# Mutating a minibinder against a Streptomyces NTF2 family protein

Our target is a nuclear transport factor 2 family protein from Streptomyces.

Target sequence: MKPLEVVAQLWERFAARDWTGVARLLAKDAVIDWPVSGERIVGRANFIAVNSDLAYSEERRVEVLRIVADGDLVVTEVEVPQEHVVYRAVSLWTVRDGEIVGAREYWTSPGQDPAPRWRAHFVEPLAAD

Starting minibinder: SYRASLRFTWLDDPDGEKLEINYPIKAADEAEARRIADGFAAEEIANAKADGSVLSQPDLFKLERL

In silico complex, binder last:
């Protein structure tokens, strides 16, 4: 599979809770960085353990807004809507030989950077897609 | 609601790599939750086989009421 297809399949399998299928797209020793929390996940086994634990929602909607590939680098923008909050990620995936060998993911939610009142008159609410 | 934690081993991996999966389960009681977890485990084993891999039978090492 080409790099873009590998990452597109990752998100499809993630949304379907196909953890075996997700594991097969990652190199055994893949490293995933989460700069916002300051965490590094070492190995696909840990990546699956962490991400399967995070998926509590009865309705698992992962919306891929953008996917862009340049050689081995694939960039995705996703939204994960919940009942009262939208989680968002921009992820930079490195793909080698049809497998993800690493990633850098910026996961955010509204509570991490709340809109301050001082600029309220200059902005509008972000529309949901 | 329950959370089931299952641990498999990749039997075709010489290092015996583990696959730990946590499943949210909607069930009326613990017995129903265990049956649903068994179904998810069977799906993972079947998915692995379809991809040319072999998973062990899982160890259901935690079943937590939420």
């Amino acid at each position: 599979m080409k790099p873009l297809e590998v990452v597109a399949q990752l998100w499809e399998r993630f949304a379907a809770r196909d953890w075996t299928g997700v594991a097969r797209l990652l190199a055994k020793d893949a490293v995933i960085d989460w700069p916002v929390s300051g965490e590094r996940i070492v190995g696909r086994a840990n990546f699956i353990a962490v991400n399967s634990d995070l998926a509590y929602s009865e309705e698992r909607r992962v919306e891929v807004l953008r996917i862009v590939a340049d050689g081995d680098l694939v960039v995705t923008e996703v939204e994960v809507p919940q009942e009262h909050v939208v989680y968002r990620a921009v992820s930079l995936w490195t793909v080698r030989d049809g497998e993800i060998v690493g990633a850098r993911e910026y996961w955010t939610s509204p509570g991490q950077d709340p809109a301050p009142r001082w600029r309220a008159h200059f902005v509008e609410p972000l529309a949901a897609d | 609601s329950y959370r089931a934690s299952l641990r498999f081993t990749w039997l075709d991996d010489p290092d015996g790599e583990k696959l730990e999966i946590n499943y949210p389960i909607k069930a009326a009681d613990e017995a129903e939750a265990r049956r649903i977890a068994d179904g998810f485990a069977a799906e993972e084993i079947a998915n692995a086989k379809a991809d040319g891999s072999v998973l062990s039978q899982p160890d259901l090492f935690k079943l937590e009421r939420l």

Every structure and binding outcome here is a computed prediction, with no affinity measurement behind it.

## Trial 1: K26→M

We begin in a binder loop, where K26 lies against the target's E58 and forms a salt bridge with it. With methionine there, predicted binding is about the same as for the parent, our best design so far, so we keep the parent. M26 still touches E58 without the charge pairing, which suggests that this bridge contributes little.

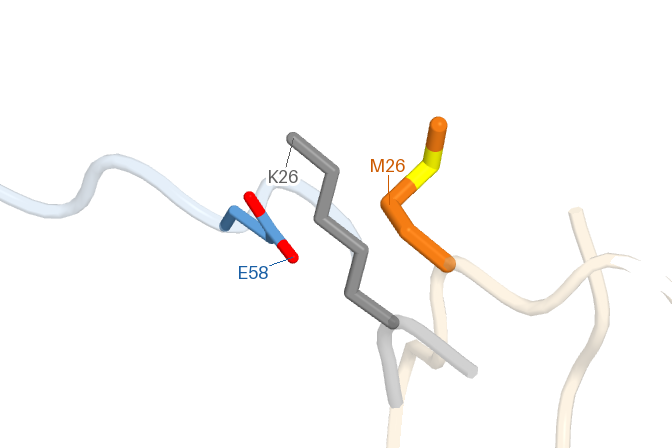
K26→M beside the target's E58, with the old side chain in gray, the new one in orange and target residues in blue. Dashes in these pictures mark polar contacts in a single prediction; only those that persist from model to model count as bonds in the text.

## Trial 2: N22→M/A48→E

On the binder's second strand, N22 hydrogen-bonds to the backbone of target A49, uses its own backbone to bond with S52, and touches D53. Binder A48, in the helix, only grazes target T20.

This pair is expected to be a weaker binder, and we drop it. M22 trades the A49 hydrogen bond for packing and adds a backbone bond with D53, while E48 pairs with target R24. But binder K26 loses target E58, and binder E17 stops resting against target R44. The gains may come with a poorer fit elsewhere, though we cannot say which mutation is responsible.

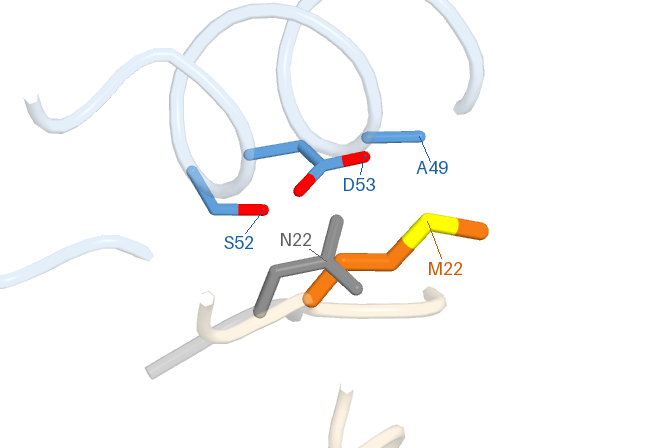
N22→M with target residues A49, S52 and D53.

## Trial 3: D13→R/L19→I

Binder D13 sits in a loop, salt-bridged to target K28, and L19, on the second strand, rests against target I48. Predicted binding is weaker after the swap, so the parent stays.

I19 keeps the I48 contact. R13, however, gives up the bridge and brings a positive charge near the target's R24 and R44, and binder E44 loses hydrogen bonds to target T20. Repulsion from this basic patch is a plausible cause, although the isoleucine may share the blame.

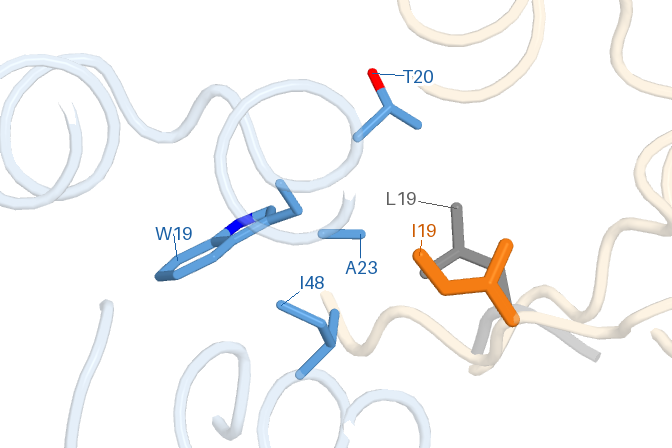
L19→I among target residues W19, T20, A23 and I48.

## Trial 4: R3→E

Now we reverse a charge on the binder's first strand, where R3 forms a salt bridge with target D53. Predicted binding hardly changes, and we keep arginine. E3 puts a like charge near D53, and binder S53 loses its hydrogen bond to target R24. Perhaps water screens the charges at position 3 enough that their sign matters little.

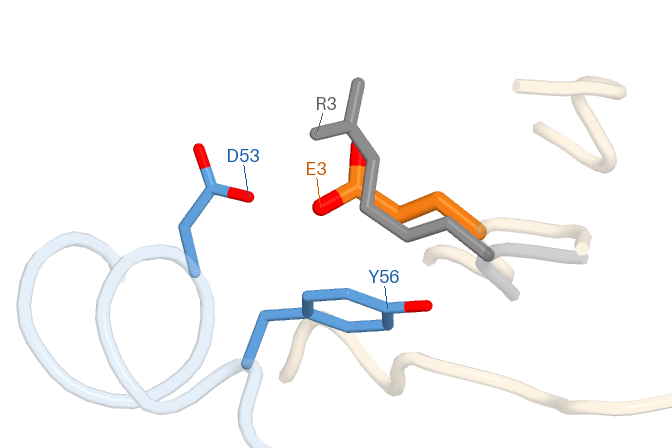
R3→E near target residues D53 and Y56.

## Trial 5: Y23→M

Y23, on the binder's second strand, makes only glancing contact with target W19. The methionine variant is expected to be a stronger binder, and it becomes the parent.

M23 itself just brushes target R17 and S52, so look at its surroundings. Binder N22 gains a backbone-to-backbone hydrogen bond with target D53, and binder F40 now lies against target R17 and W19, although K26 loses its bridge to target E58. Replacing a rigid ring with a slim, flexible side chain probably lets the strand and helix settle better.

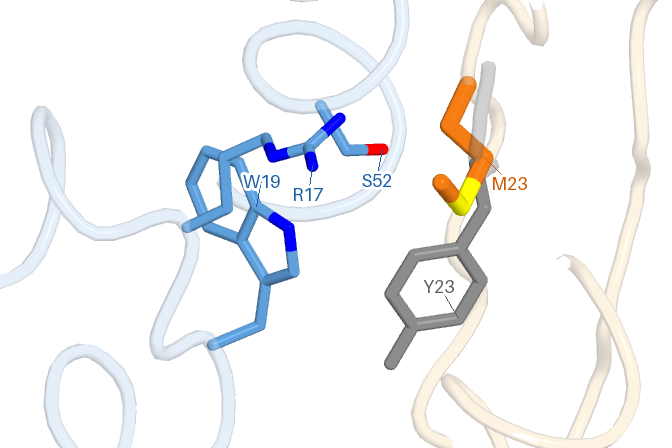
Y23→M with target residues R17, W19 and S52.

## Trial 6: E17→T/N22→H

The binder's loop residue E17 touches target K28 and R44 and forms a salt bridge with R44. Binder N22 makes hydrogen bonds along target A49, S52 and D53.

Predicted binding is far weaker, and the pair is discarded. The variant cannot be placed on the target reliably, so we have no new contacts to read. Threonine lacks glutamate's reach and charge, which could matter beside those basic residues, but histidine may also fit poorly.

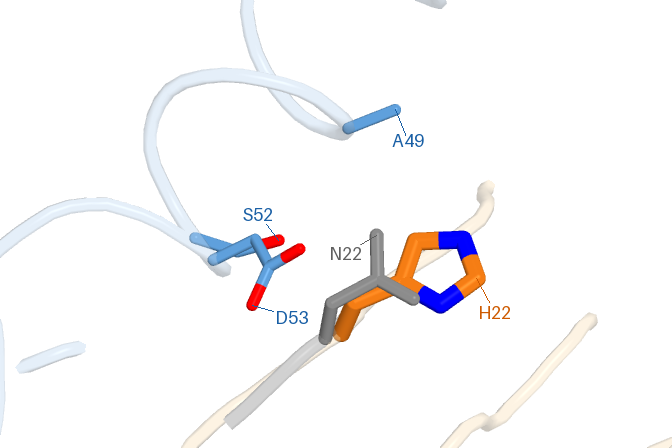
N22→H with target residues A49, S52 and D53.

## Trial 7: L55→V

L55, in a binder loop, has only a faint contact with target T20. With valine, the design is expected to be a weaker binder, so leucine stays. V55 has no consistent contact with the target, while binder L19 picks up one with T20. These small shifts do not explain the result.

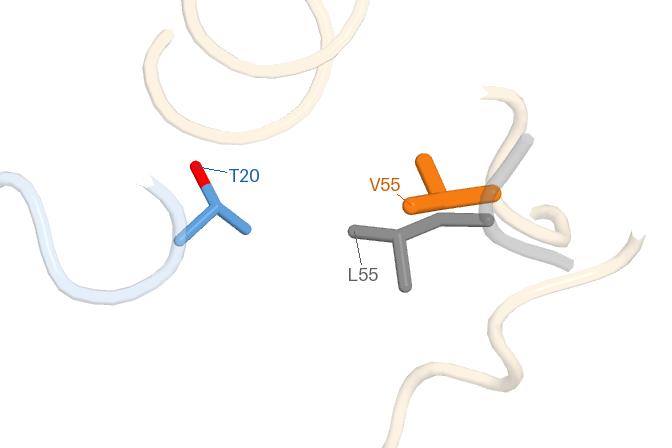
L55→V near the target's T20.

## Trial 8: E20→L

Back on the second strand, binder E20 lies against target A49. Leucine leaves predicted binding essentially level, and the parent stands. L20 touches the same alanine, while binder F40 slips off target R17. A small methyl group can apparently be covered by glutamate's carbon stem about as well as by leucine.

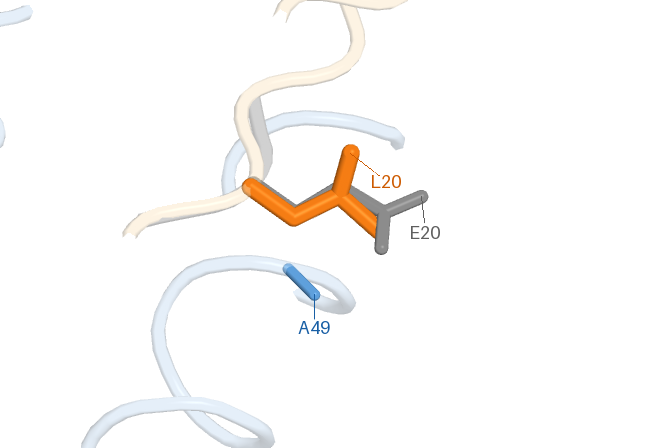
E20→L beside the target's A49.

## Trial 9: N22→L/N47→H/S53→F

Here we replace polar side chains across the binder. Strand residue N22 bonds to the backbone of target A49, helix residue N47 to target D18, and loop residue S53 to target R24.

Together they make predicted binding far weaker, and the set is rejected. L22 retains the backbone bonds to S52 and D53 and touches A49, H47 only skims D18 and T20, and F53 leans on R24. Binder F40 also loses target R17. Giving up these side-chain hydrogen bonds all at once may be too costly in this parent, but that does not condemn any single mutation.

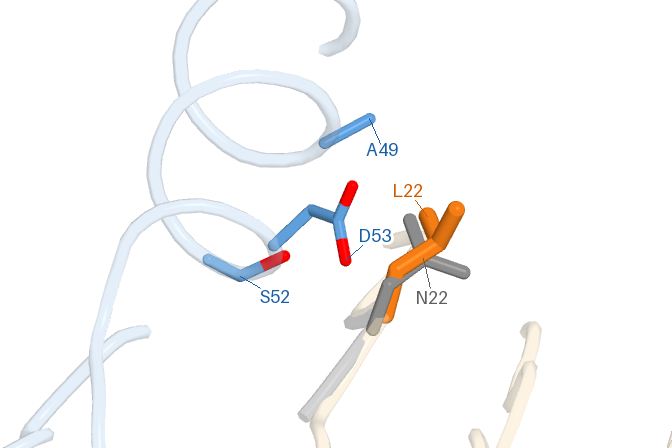
N22→L with target residues A49, S52 and D53.

## Trial 10: E17→Y/F40→Y

Binder E17 holds the salt bridge to target R44, and F40, in the helix, rests against target R17 and W19. With tyrosine at both positions, we have what is expected to be a far weaker binder, and we leave it behind.

No dependable bound arrangement emerges. As in trial 6, the acid at position 17 is gone, which strengthens the suspicion that it matters. In both cases, though, a second mutation clouds the inference.

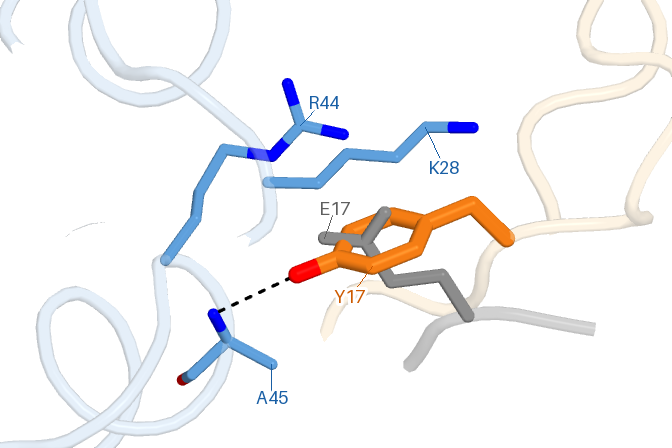
E17→Y with target residues K28, R44 and A45.

## Trial 11: F40→E/E44→Q

Both positions are in the binder's helix. F40 contacts target R17 and W19. E44 touches target W19 and T20 and bonds to the T20 backbone, but its charge sits near the acidic D18.

Predicted binding is stronger, and this becomes our parent. E40 lies against target Y56 and hydrogen-bonds to it. Q44 keeps W19 and bonds to the backbone of target R17. Binder L19 also reaches W19, while N47 loses its bond to D18. Glutamine offers similar length without the repulsion, and glutamate finds a polar partner; either or both could account for the gain.

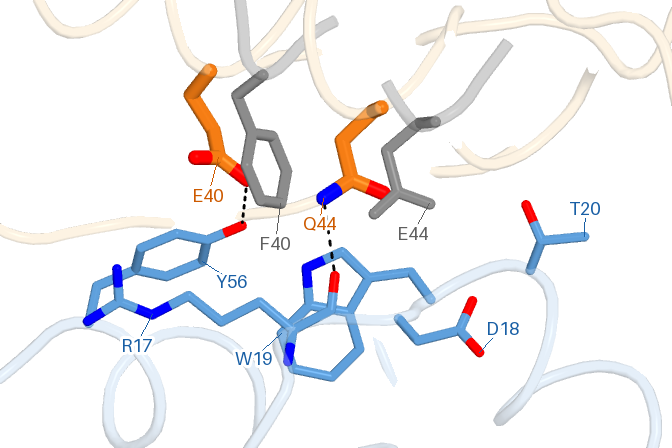
F40→E/E44→Q with target residues R17, D18, W19, T20 and Y56.

## Trial 12: N22→L/P24→S/S53→F

On the binder's strand, N22 bonds with target A49, S52 and D53, and P24 lies against target D53, Y56 and S57. In the loop, binder S53 hydrogen-bonds to target R24.

The combination is expected to be a stronger binder, and we carry it forward. L22 preserves the backbone bonds to S52 and D53. S24 bonds to D53 through both backbone and side chain, probably using the amide hydrogen and hydroxyl that proline lacks. F53 covers target T20 and R24, and binder A48 closes onto T20.

Notice that L22 and F53 also appeared in trial 9. Their value seems to depend on context: here the helix has changed, S24 is present and N47 is retained.

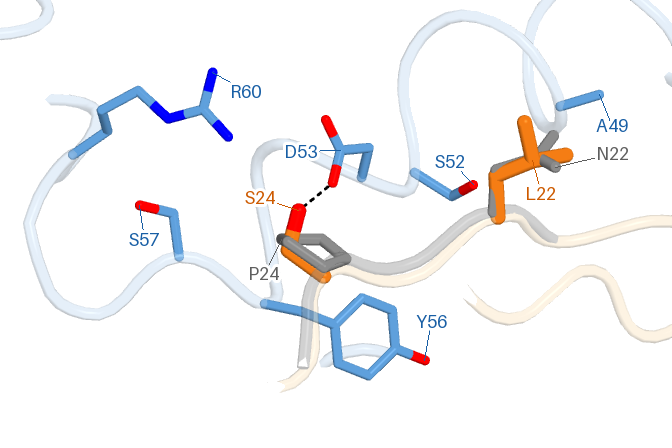
N22→L/P24→S with target residues A49, S52, D53, Y56, S57 and R60.

## Trial 13: M23→R/E40→F/D51→N

Binder M23 and E40 now both touch target Y56, with E40 hydrogen-bonded to it. Binder D51, in the helix, sits near the like charge of target D18. For this set, predicted binding is far weaker, so the parent remains.

N51 bonds to target D18, T20 and R24. R23 pairs with target E58 but approaches the positive R17, which F40 also touches. Neither retains Y56, and binder L22 loses its backbone bond to target D53. Disturbing the strand and the Y56 contacts likely outweighs the new bonds.

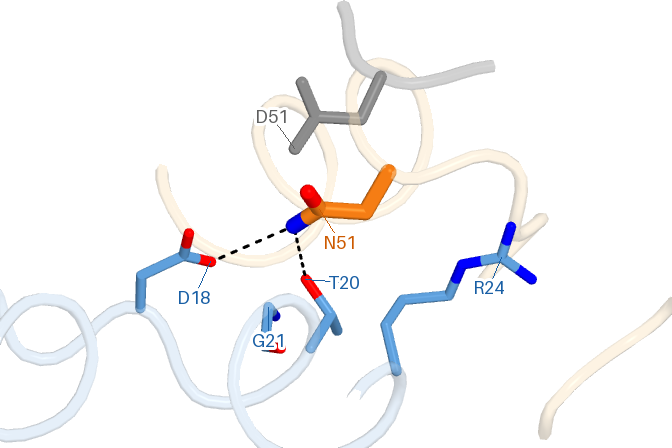
D51→N with target residues D18, T20, G21 and R24.

## Trial 14: N47→H/D51→N

In this parent's helix, N47 has no regular partner on the target, and D51 is still close to target D18. Predicted binding comes out much the same, and neither mutation is adopted.

H47 touches D18, N51 bonds to it and contacts T20, and binder E40 gains a bridge to target R17. The contacts look helpful and do not explain the flat outcome. They do sit well with the idea that H47 and N51 can be tolerated, despite their company in trials 9 and 13.

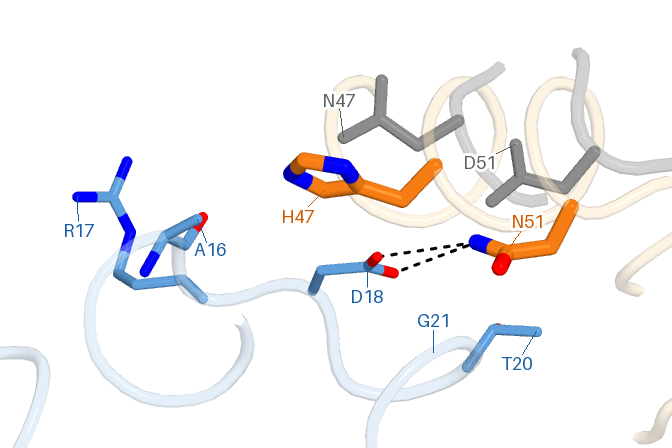
N47→H/D51→N with target residues A16, R17, D18, T20 and G21.

## Trial 15: L19→R/Q44→R/D51→Y

Binder L19 nestles against target W19 and I48. Q44 touches W19 and bonds to the target's R17 backbone, while D51 neighbors target D18.

The result is expected to be a far weaker binder and is set aside. Its position on the target is too uncertain to interpret. Arginines would bring charge to a hydrophobic patch flanked by the target's own arginines, a likely penalty, though the bulky Y51 could contribute too.

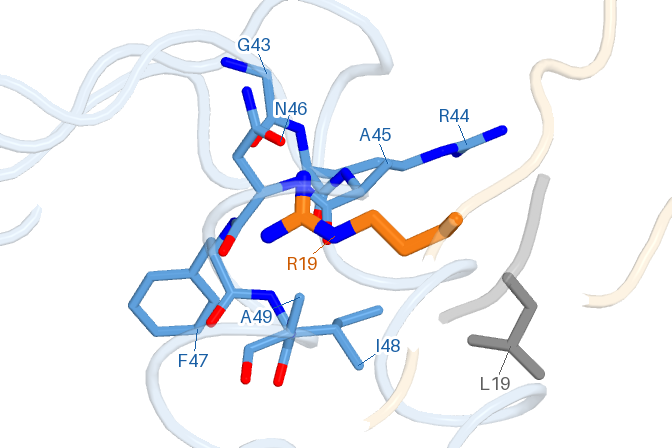
L19→R, with the variant laid onto the parent's pose, beside target residues including R44, A45, I48 and A49.

## Trial 16: E40→F/F61→Y

Binder E40 touches and hydrogen-bonds to target Y56, whereas F61, on the third strand, makes no lasting target contact. Predicted binding is weaker, and we keep the parent.

F40 returns to target R17 and W19, and Y61 stays clear of the interface. Binder S24 loses its backbone bond to target D53, F53 leaves target T20, and K26 loses a bridge to target E59. This fits a preference for glutamate at 40, though Y61 could act indirectly through the fold.

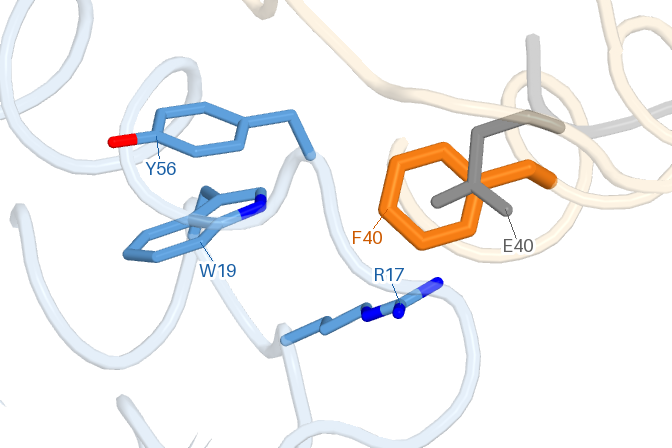
E40→F with target residues R17, W19 and Y56.

## The resulting design

The best design is the one from trial 12, carrying N22→L/Y23→M/P24→S/F40→E/E44→Q/S53→F. Its predicted binding is far stronger than the starting design's, and its interface is modelled with confidence.

Final minibinder: SYRASLRFTWLDDPDGEKLEILMSIKAADEAEARRIADGEAAEQIANAKADGFVLSQPDLFKLERL

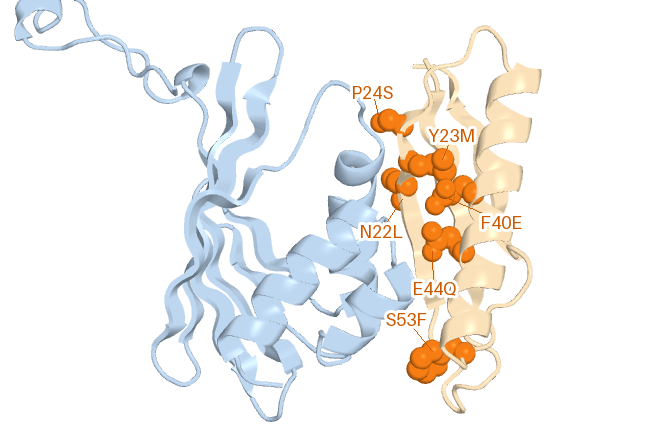
The final complex, with the target in pale blue, the binder in pale orange and side chains that differ from the start as orange spheres.

## What this target wants

The predictions favor a binder strand with hydrophobic L19 and I21 against target W19, and a backbone at 22 and 24 that can bond with target S52 and D53. At binder position 23, flexible methionine is preferred to tyrosine, the one gain traced to a single mutation.

The other preferences come from combinations. They favor glutamate at binder position 40 facing target Y56, neutral glutamine at 44 near target D18, and leucine at 22 and serine at 24 together with phenylalanine at 53 over target T20 and R24. The acidic binder loop, D13, D15 and E17, complements target K28 and R44 and seems worth preserving.

Avoid stripping those acids, adding arginine at binder positions 13, 19, 23 or 44, or shortening L55. Positions 3, 20 and 26 appear more forgiving. And treat any extra salt bridge with caution, because predicted binding here seems to depend more on how well the strand and helix fit the target together.